Redesigning a nanobody against a bacterial ABM domain protein

The target is a bacterial protein containing an ABM (antibiotic biosynthesis monooxygenase) domain. Its modelled binding site spans helices, strands and loops, and is largely nonpolar, rich in methionine and proline.

Target sequence: MNMTTLLYAEIRLKADMKDEFLDLVNSPEGFPITKSKPGFISAETAISTDESGQNTFHLWEKWEKMEDFENYMQDPNRNPECEFMQKWGSTMDGPPKMIFPELLDL

Starting nanobody: QVQLVESGGGVVQAGGSLRLSCAASGSNFRIITMAWYRQAPGNVRRLVAAILIINGFANYEDSVRGRFTISRDNAENTVSLQMNSLKPEDTAIYYCNVRYYNEDTPARLDSWGQGTQVTVSS

This is the structural model for those sequences.
């Protein structure tokens, strides 16, 4: 059974770390790896800023199935101890919110 | 349904340590994330630490970073929160949260533990 997996991630950013966060996302270890993985379909990204000036990164990703996303997260460049993940995590203000909503066809 | 069993709370003096544990049980489920929240009296429940189960990626609120460590035991479907250098402001009820899915359905679900009290005396 093929069930498209939809991921939504909401990542609050530390003050003055928006550019560093986006540079990491755009680096060869960032989205280029994500987009190269079997089962990747698409991603939409956005930044919002609240009344206090805090930036939040919003990400919608689609994968052919949950197993494809899970295999992607086991890439060596997604190992929590690797330099990329340490740098990327250091730009975040708190834990990311990460949910897998049901995809609707309306 | 996934059921959660929390343990490890208690009373400790400032500077001390506690380790919370949360074990998930049930049938036909696969865990996506596990997290710890806390709620002090008169406040909303706030996310403290979260871990992505498949690869172990974890992140923390700044107020606990460097003092608290979330860890997983995938074989036992258990997450732990090691809390070091405890401060009176860490006093709260701590709740385990699990986001999961049943392999037989597309539903994405979560479950909450009952809460465990942590009290840090000065």

Residues are numbered sequentially along each chain, not by an antibody scheme. All structures were predicted, and each effect came from comparing computed interfaces rather than from measurement. The starting nanobody served as the first working design.

The first design was Leu52Met + Arg108Leu. Leu52 in CDR2 had touched target Met73, and Arg108 in CDR3 had lain against target Met66 and Phe100. Predicted affinity decreased, and the edits were dropped. The binder could not be placed reliably, so no contacts were available to explain the loss.

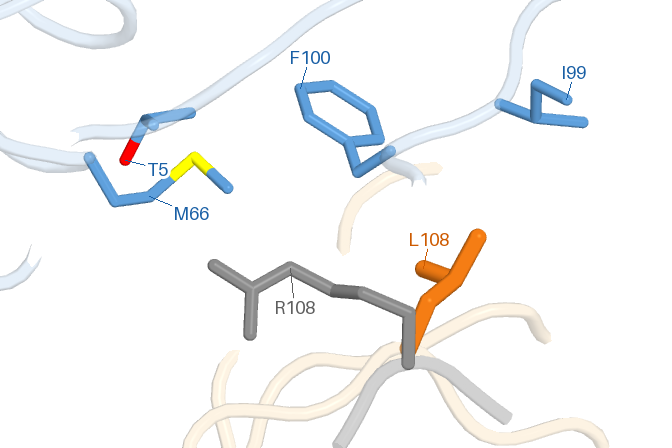
Arg108Leu near target Thr5, Met66, Ile99 and Phe100, with the old side chain gray, the new one orange and target residues blue. Each close-up shows one of several predicted models, with close polar atoms joined by dashes; the text goes by what most predictions agree on, which may be fewer bonds.

Next came Ala50Ser + Phe57Ala + Arg99Trp. In CDR2, Ala50 had grazed target Pro95 and Phe57 had met target Met85, while Arg99 in CDR3 had rested on target Ile99. The modelled interface was about as good as before, and the working design stayed. Ser50 remained marginal, Ala57 touched target Pro80, and Trp99 reached target Ile99 and Phe100. Gaining one ring may have offset losing another.

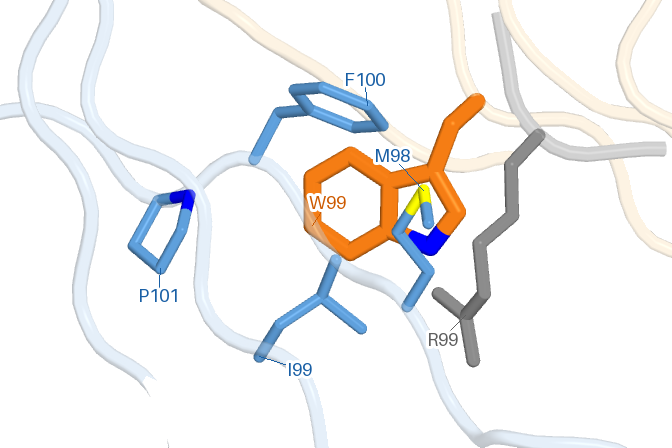
Arg99Trp beside target Met98, Ile99, Phe100 and Pro101.

Ile32Pro + Asn59Thr changed a CDR1 residue touching target Met66 and Phe100, and a CDR2 residue that touched target Pro95 and hydrogen-bonded to the target's Gly89 backbone. Predicted affinity was essentially unchanged, and neither edit was kept. Pro32 held both contacts, while Thr59 lost the bond but reached target Pro96, perhaps an even trade.

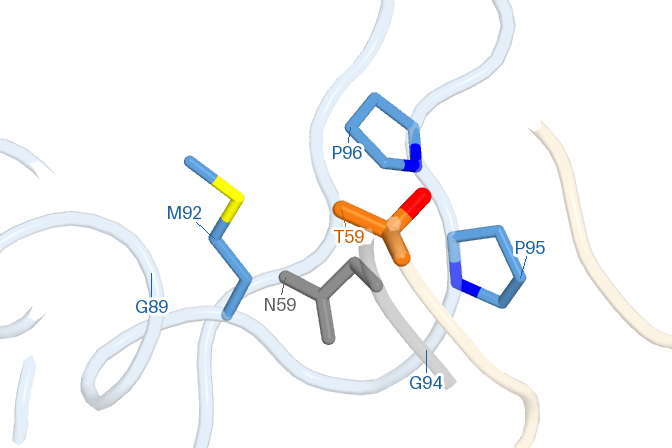
Asn59Thr beside target Gly89, Pro95 and Pro96.

Asn55Val replaced a CDR2 residue that lay against target Met73 and hydrogen-bonded to the target backbone at Met73 and Arg78. This design was predicted to bind worse and was discarded. Val55 still touched Met73, but both bonds vanished and the binder shifted, losing other CDR2 contacts. Valine's side chain cannot form hydrogen bonds, which suggests that the amide had helped position the loop.

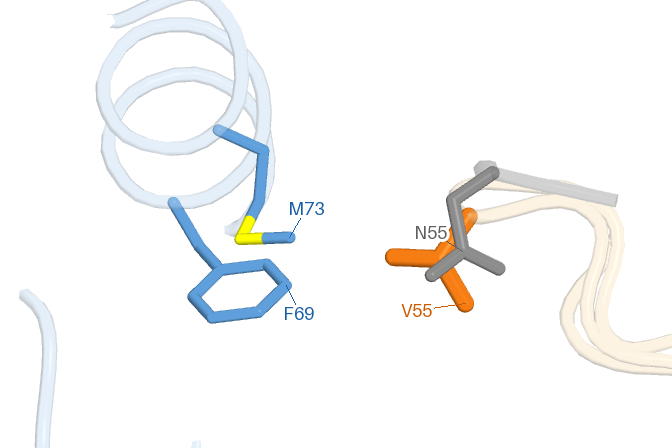
Asn55Val near target Phe69 and Met73, with the old binder laid onto the new pose.

Pro106Gly + Arg108Ile altered CDR3, where Pro106 had touched target Met3 and Arg108 had touched target Met66 and Phe100. The pair was expected neither to help nor to hurt and was set aside. Gly106 only brushed target Met1 and Met3, and Ile108 retained the Phe100 contact. Neither the proline ring nor the positive charge appeared essential.

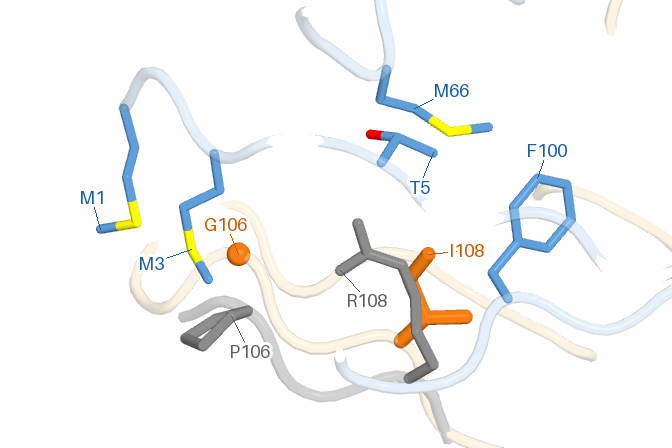
Arg108Ile and Pro106Gly near target Met3, Met66 and Phe100.

Arg30Gly + Ile32Phe fell in CDR1. Arg30 had formed a salt bridge with target Glu70, and Ile32 had sat against target Met66 and Phe100. The modelled interface deteriorated, so the working design stood. Phe32 kept both partners, whereas Gly30 had no lasting contact. The missing salt bridge was a likely cause, although that edit was not tried alone.

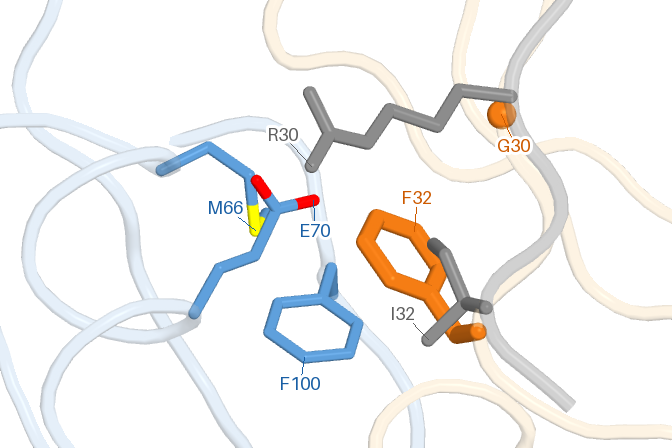
Ile32Phe and Arg30Gly near target Met66, Glu70 and Phe100.

Arg99Tyr changed only the CDR3 residue resting on target Ile99. Predicted affinity increased, and this became the working design. Tyr99 preserved that contact and added a hydrogen bond to the backbone of target Phe100. Tyrosine probably suited this stretch because it offers a ring to nonpolar side chains and a hydroxyl to the backbone, without bringing a charge.

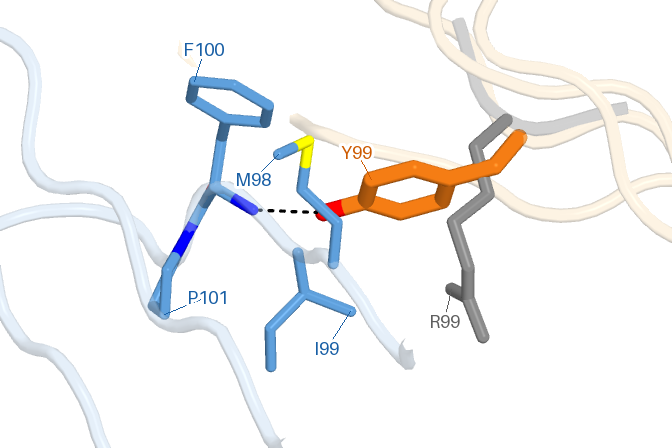
Arg99Tyr beside target Met98, Ile99, Phe100 and Pro101.

Asn55Trp + Pro106Leu followed. Asn55 had touched target Met73 and bonded to the target's Arg78 backbone, and Pro106 had touched target Met3. The design was predicted to bind far worse and was rejected. No dependable model of the complex emerged, but the earlier valine result made the loss of Asn55 a plausible contributor.

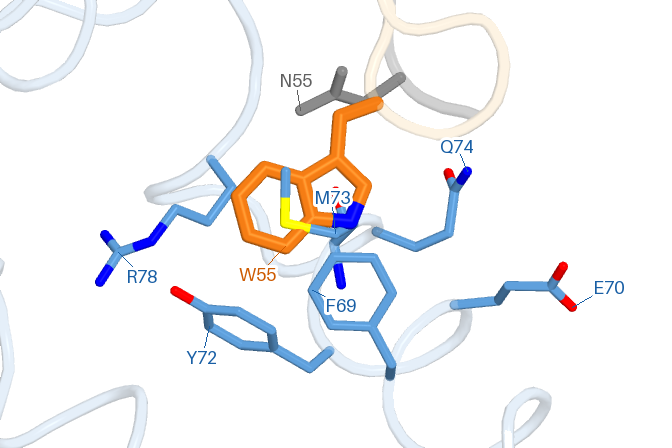
Asn55Trp near target Met73, Gln74 and Arg78, with the variant laid onto the earlier design's pose.

Ile32Gly + Tyr99Arg removed the side chain facing target Met66 and Phe100 and reverted the tyrosine that engaged target Ile99 and the Phe100 backbone. Predicted affinity decreased sharply, and both edits were dropped. Gly32 made no stable contact, and Arg99 merely grazed target Lys97. Binder Ile31 took up contacts with Met66 and Phe100, apparently too little to replace the lost packing and hydrogen bond.

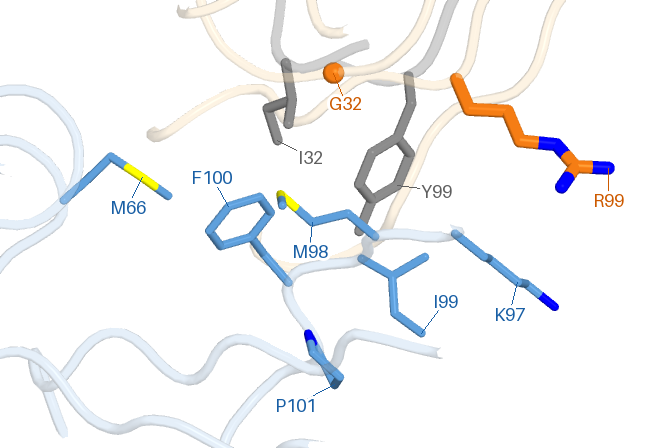
Tyr99Arg and Ile32Gly near target Met66, Lys97, Ile99 and Phe100.

The next design was Asn59Phe + Arg108Val. Asn59 had bonded to the target's Gly89 backbone and touched its Gly94 and Pro95, while Arg108 had touched target Phe100. The pair was expected to hurt and was not kept. Phe59 spread over target Met92, Gly94, Pro95 and Pro96 without the bond, and Val108 moved to target Ile99. Broader nonpolar contact seemingly did not repay what the two positions gave up.

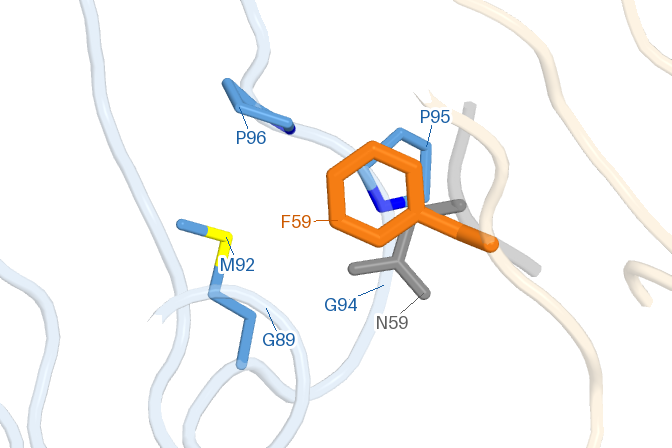
Asn59Phe beside target Gly89, Met92, Gly94, Pro95 and Pro96.

Asn55His + Tyr99Pro + Glu103Ser replaced the residues bonded to the target backbone at Arg78 and Phe100, along with a CDR3 glutamate that had no regular partner. The modelled interface deteriorated greatly, leaving the working design in place. The binder's position was too uncertain to assign contacts. Disturbing both bonds was a possible cause, and proline may also have distorted CDR3.

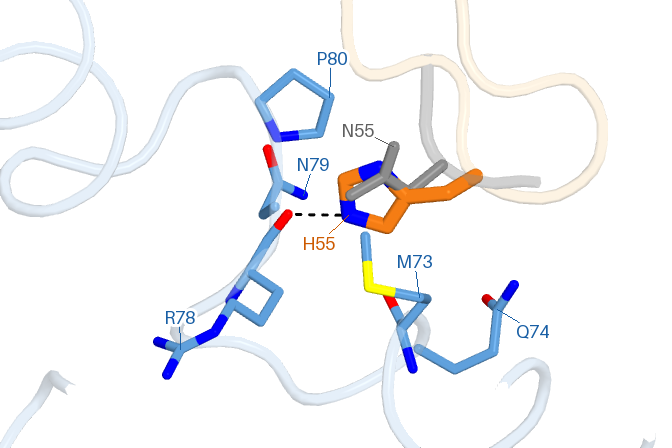
Asn55His near target Met73, Gln74, Arg78 and Pro80.

Ile32Trp + Phe57Trp enlarged two side chains. Ile32 had touched target Met66 and Phe100, and Phe57 by now lay among target Met85, Gly89, Met92 and Pro96. The design was predicted to bind better, and both edits were carried forward. Trp32 kept the same partners, while Trp57 touched target Pro80, Met85, Trp88, Met92 and Pro96. Its larger ring plausibly covered this nonpolar patch more fully, but binder Arg108 also gained a bond to the Phe100 backbone, and neither edit could be credited alone.

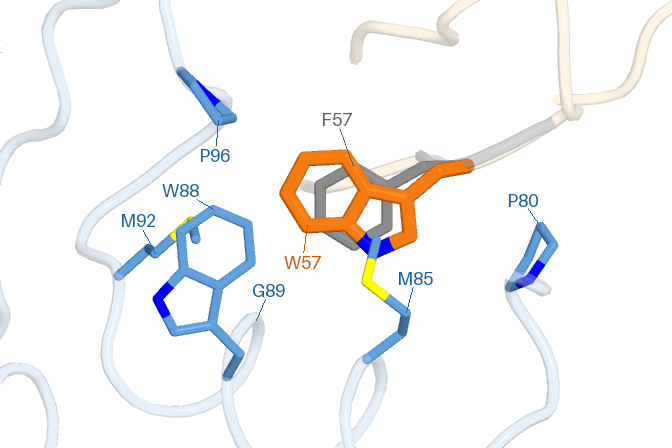
Phe57Trp among target Pro80, Met85, Trp88, Met92 and Pro96.

Trp32Asp + Ile54His came next. Trp32 had covered target Met66 and Phe100, while Ile54 in CDR2 had touched target Glu70 and Met73 and bonded through its own backbone to target Gln74. A large decrease in predicted affinity ruled the pair out. His54 preserved those contacts, but Asp32 lost Met66, and binder Arg108 lost its backbone bond. Placing a carboxylate against nonpolar side chains was probably costly.

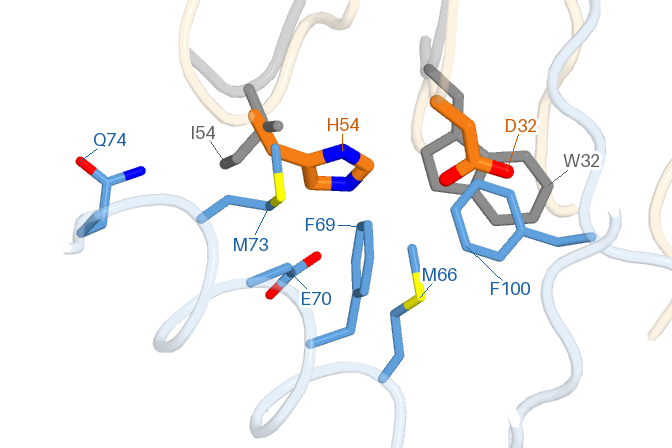
Ile54His and Trp32Asp near target Met66, Glu70, Met73, Gln74 and Phe100.

In Thr33Ile + Gly56Ala + Tyr99Arg, the first two positions, in CDR1 and CDR2, had only brushed target Met98 and Pro80, respectively. Tyr99 had engaged target Ile99 and the Phe100 backbone. The combination was expected to hurt and was discarded. Ile33 settled against Met98 and Ala56 stayed peripheral, but the bonds from binder positions 99 and 59 to the target backbone disappeared. Since tyrosine had outperformed arginine as a single edit, the reversion likely contributed.

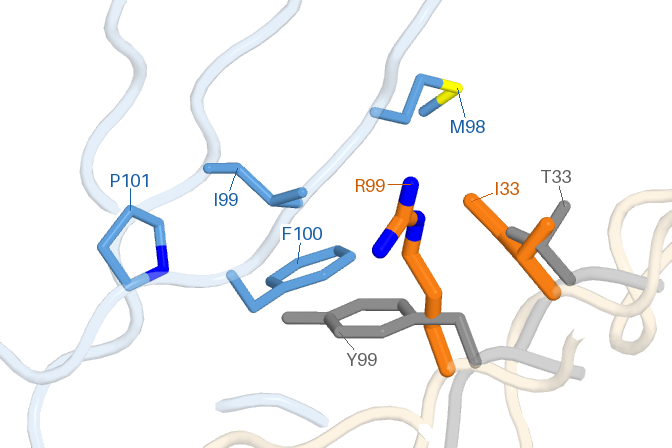
Tyr99Arg and Thr33Ile beside target Met98, Ile99 and Phe100.

Leu52Ile + Ile54Val + Pro106Glu was then tried. Leu52 had only grazed target Met73, Ile54 had engaged target Glu70, Met73 and Gln74, and Pro106 no longer had a consistent partner. The modelled interface improved, and all three edits entered the working design. Ile52 lay against target Met73 and Met98, Val54 kept the existing contacts, and Glu106 made no lasting ones. A closer fit at position 52 was a reasonable explanation, though it was not isolated.

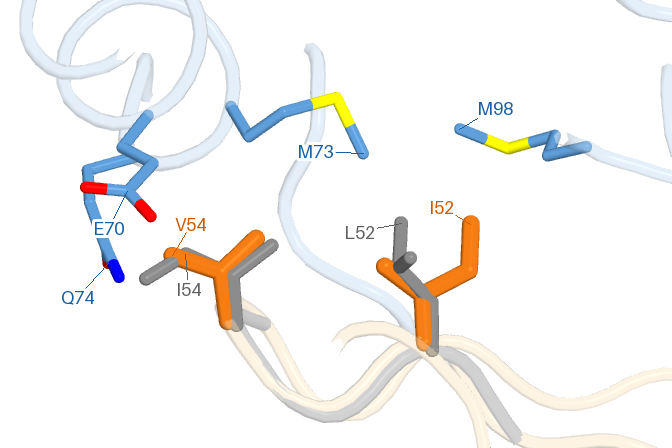
Ile54Val and Leu52Ile near target Glu70, Met73, Gln74 and Met98.

Trp32Val + Ala107Lys shrank the residue on target Met66 and Phe100 and added a charge at a CDR3 position without stable contacts. This design was predicted to bind worse and was not adopted. Val32 touched only Phe100, Lys107 found no steady partner, and binder Arg108 lost its bond to the target backbone. Reduced coverage of Met66 may have mattered, as may the lysine.

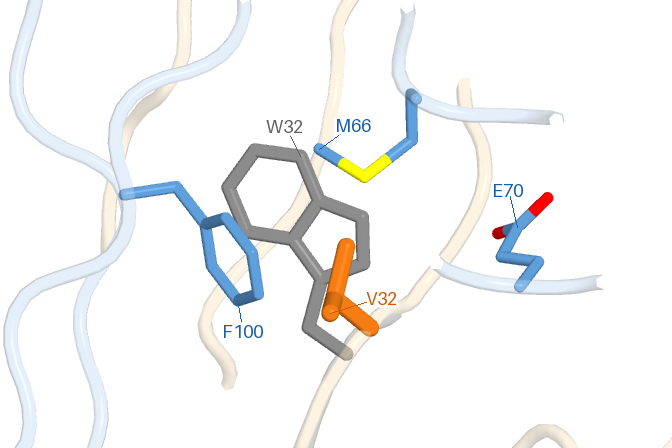
Trp32Val near target Met66, Glu70 and Phe100.

Trp32Val + Arg108Ile again replaced the tryptophan on target Met66 and Phe100, now together with the arginine that bonded to the Phe100 backbone and touched target Glu102. Predicted affinity increased, and both edits were kept. Val32 touched Met66 and Phe100, as did Ile108, which also reached target Thr5. The two branched side chains may have covered this patch jointly. Each edit had appeared earlier in a design that brought no gain, so their value seemed to depend on the surrounding residues.

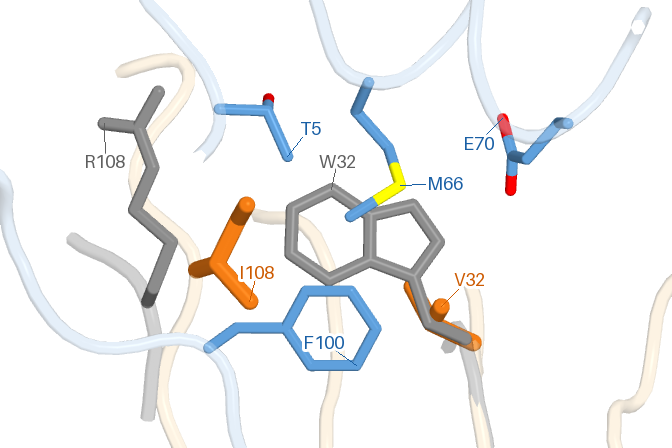
Arg108Ile and Trp32Val near target Thr5, Met66 and Phe100, with the old binder laid onto the new pose.

Val32His + Ile108Tyr put rings at the two positions sharing target Met66 and Phe100, of which Ile108 had also touched target Thr5. The modelled interface deteriorated, and the edits were dropped. His32 exchanged Met66 for target Met98, Tyr108 lost Thr5, and binder Thr33 lost its contacts with target Met98 and Phe100. The more polar rings perhaps fitted this shared nonpolar surface less well.

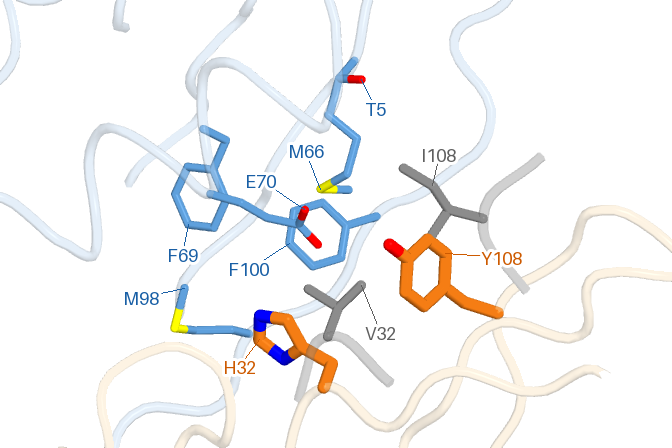
Val32His and Ile108Tyr near target Thr5, Met66, Met98 and Phe100.

The best design overall carried Ile32Val + Leu52Ile + Ile54Val + Phe57Trp + Arg99Tyr + Pro106Glu + Arg108Ile. It was predicted to bind far better than the starting nanobody, and its interface was modelled with confidence.

Final sequence: QVQLVESGGGVVQAGGSLRLSCAASGSNFRIVTMAWYRQAPGNVRRLVAAIIIVNGWANYEDSVRGRFTISRDNAENTVSLQMNSLKPEDTAIYYCNVYYYNEDTEAILDSWGQGTQVTVSS

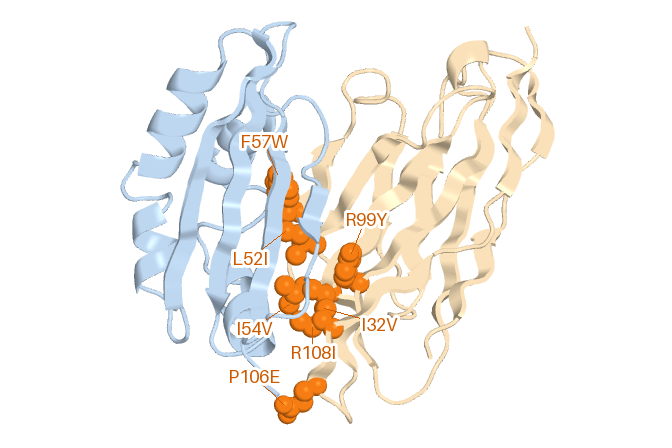
The whole final complex, with the target pale blue, the binder pale orange and side chains that differ from the start as orange spheres.

Against this target, the predictions favored broad nonpolar coverage held by a few polar contacts. The clearest evidence, from single edits, supported Asn55 for bonding to the target backbone at Met73 and Arg78, and Tyr99 beside target Ile99 and Phe100, although the tyrosine's hydrogen bond was absent from the final model. Combined edits supported a large aromatic residue, Trp57, on the target patch around Met85, Trp88 and Met92, and branched aliphatic residues at binder positions 52 and 54 along the target helix bearing Glu70 and Met73. Target Met66 and Phe100 were best served by nonpolar residues at binder positions 32 and 108 chosen together, here valine and isoleucine. Binder Arg30 appeared worth keeping for its salt bridge to target Glu70, while binder positions 59 and 106 allowed some variation.

The predictions disfavored replacing Asn55 or returning Tyr99 to arginine. Less certainly, because other edits came with them, they also argued against glycine, aspartate or histidine at binder position 32, glycine at 30, phenylalanine at 59, proline at 99 and tyrosine at 108.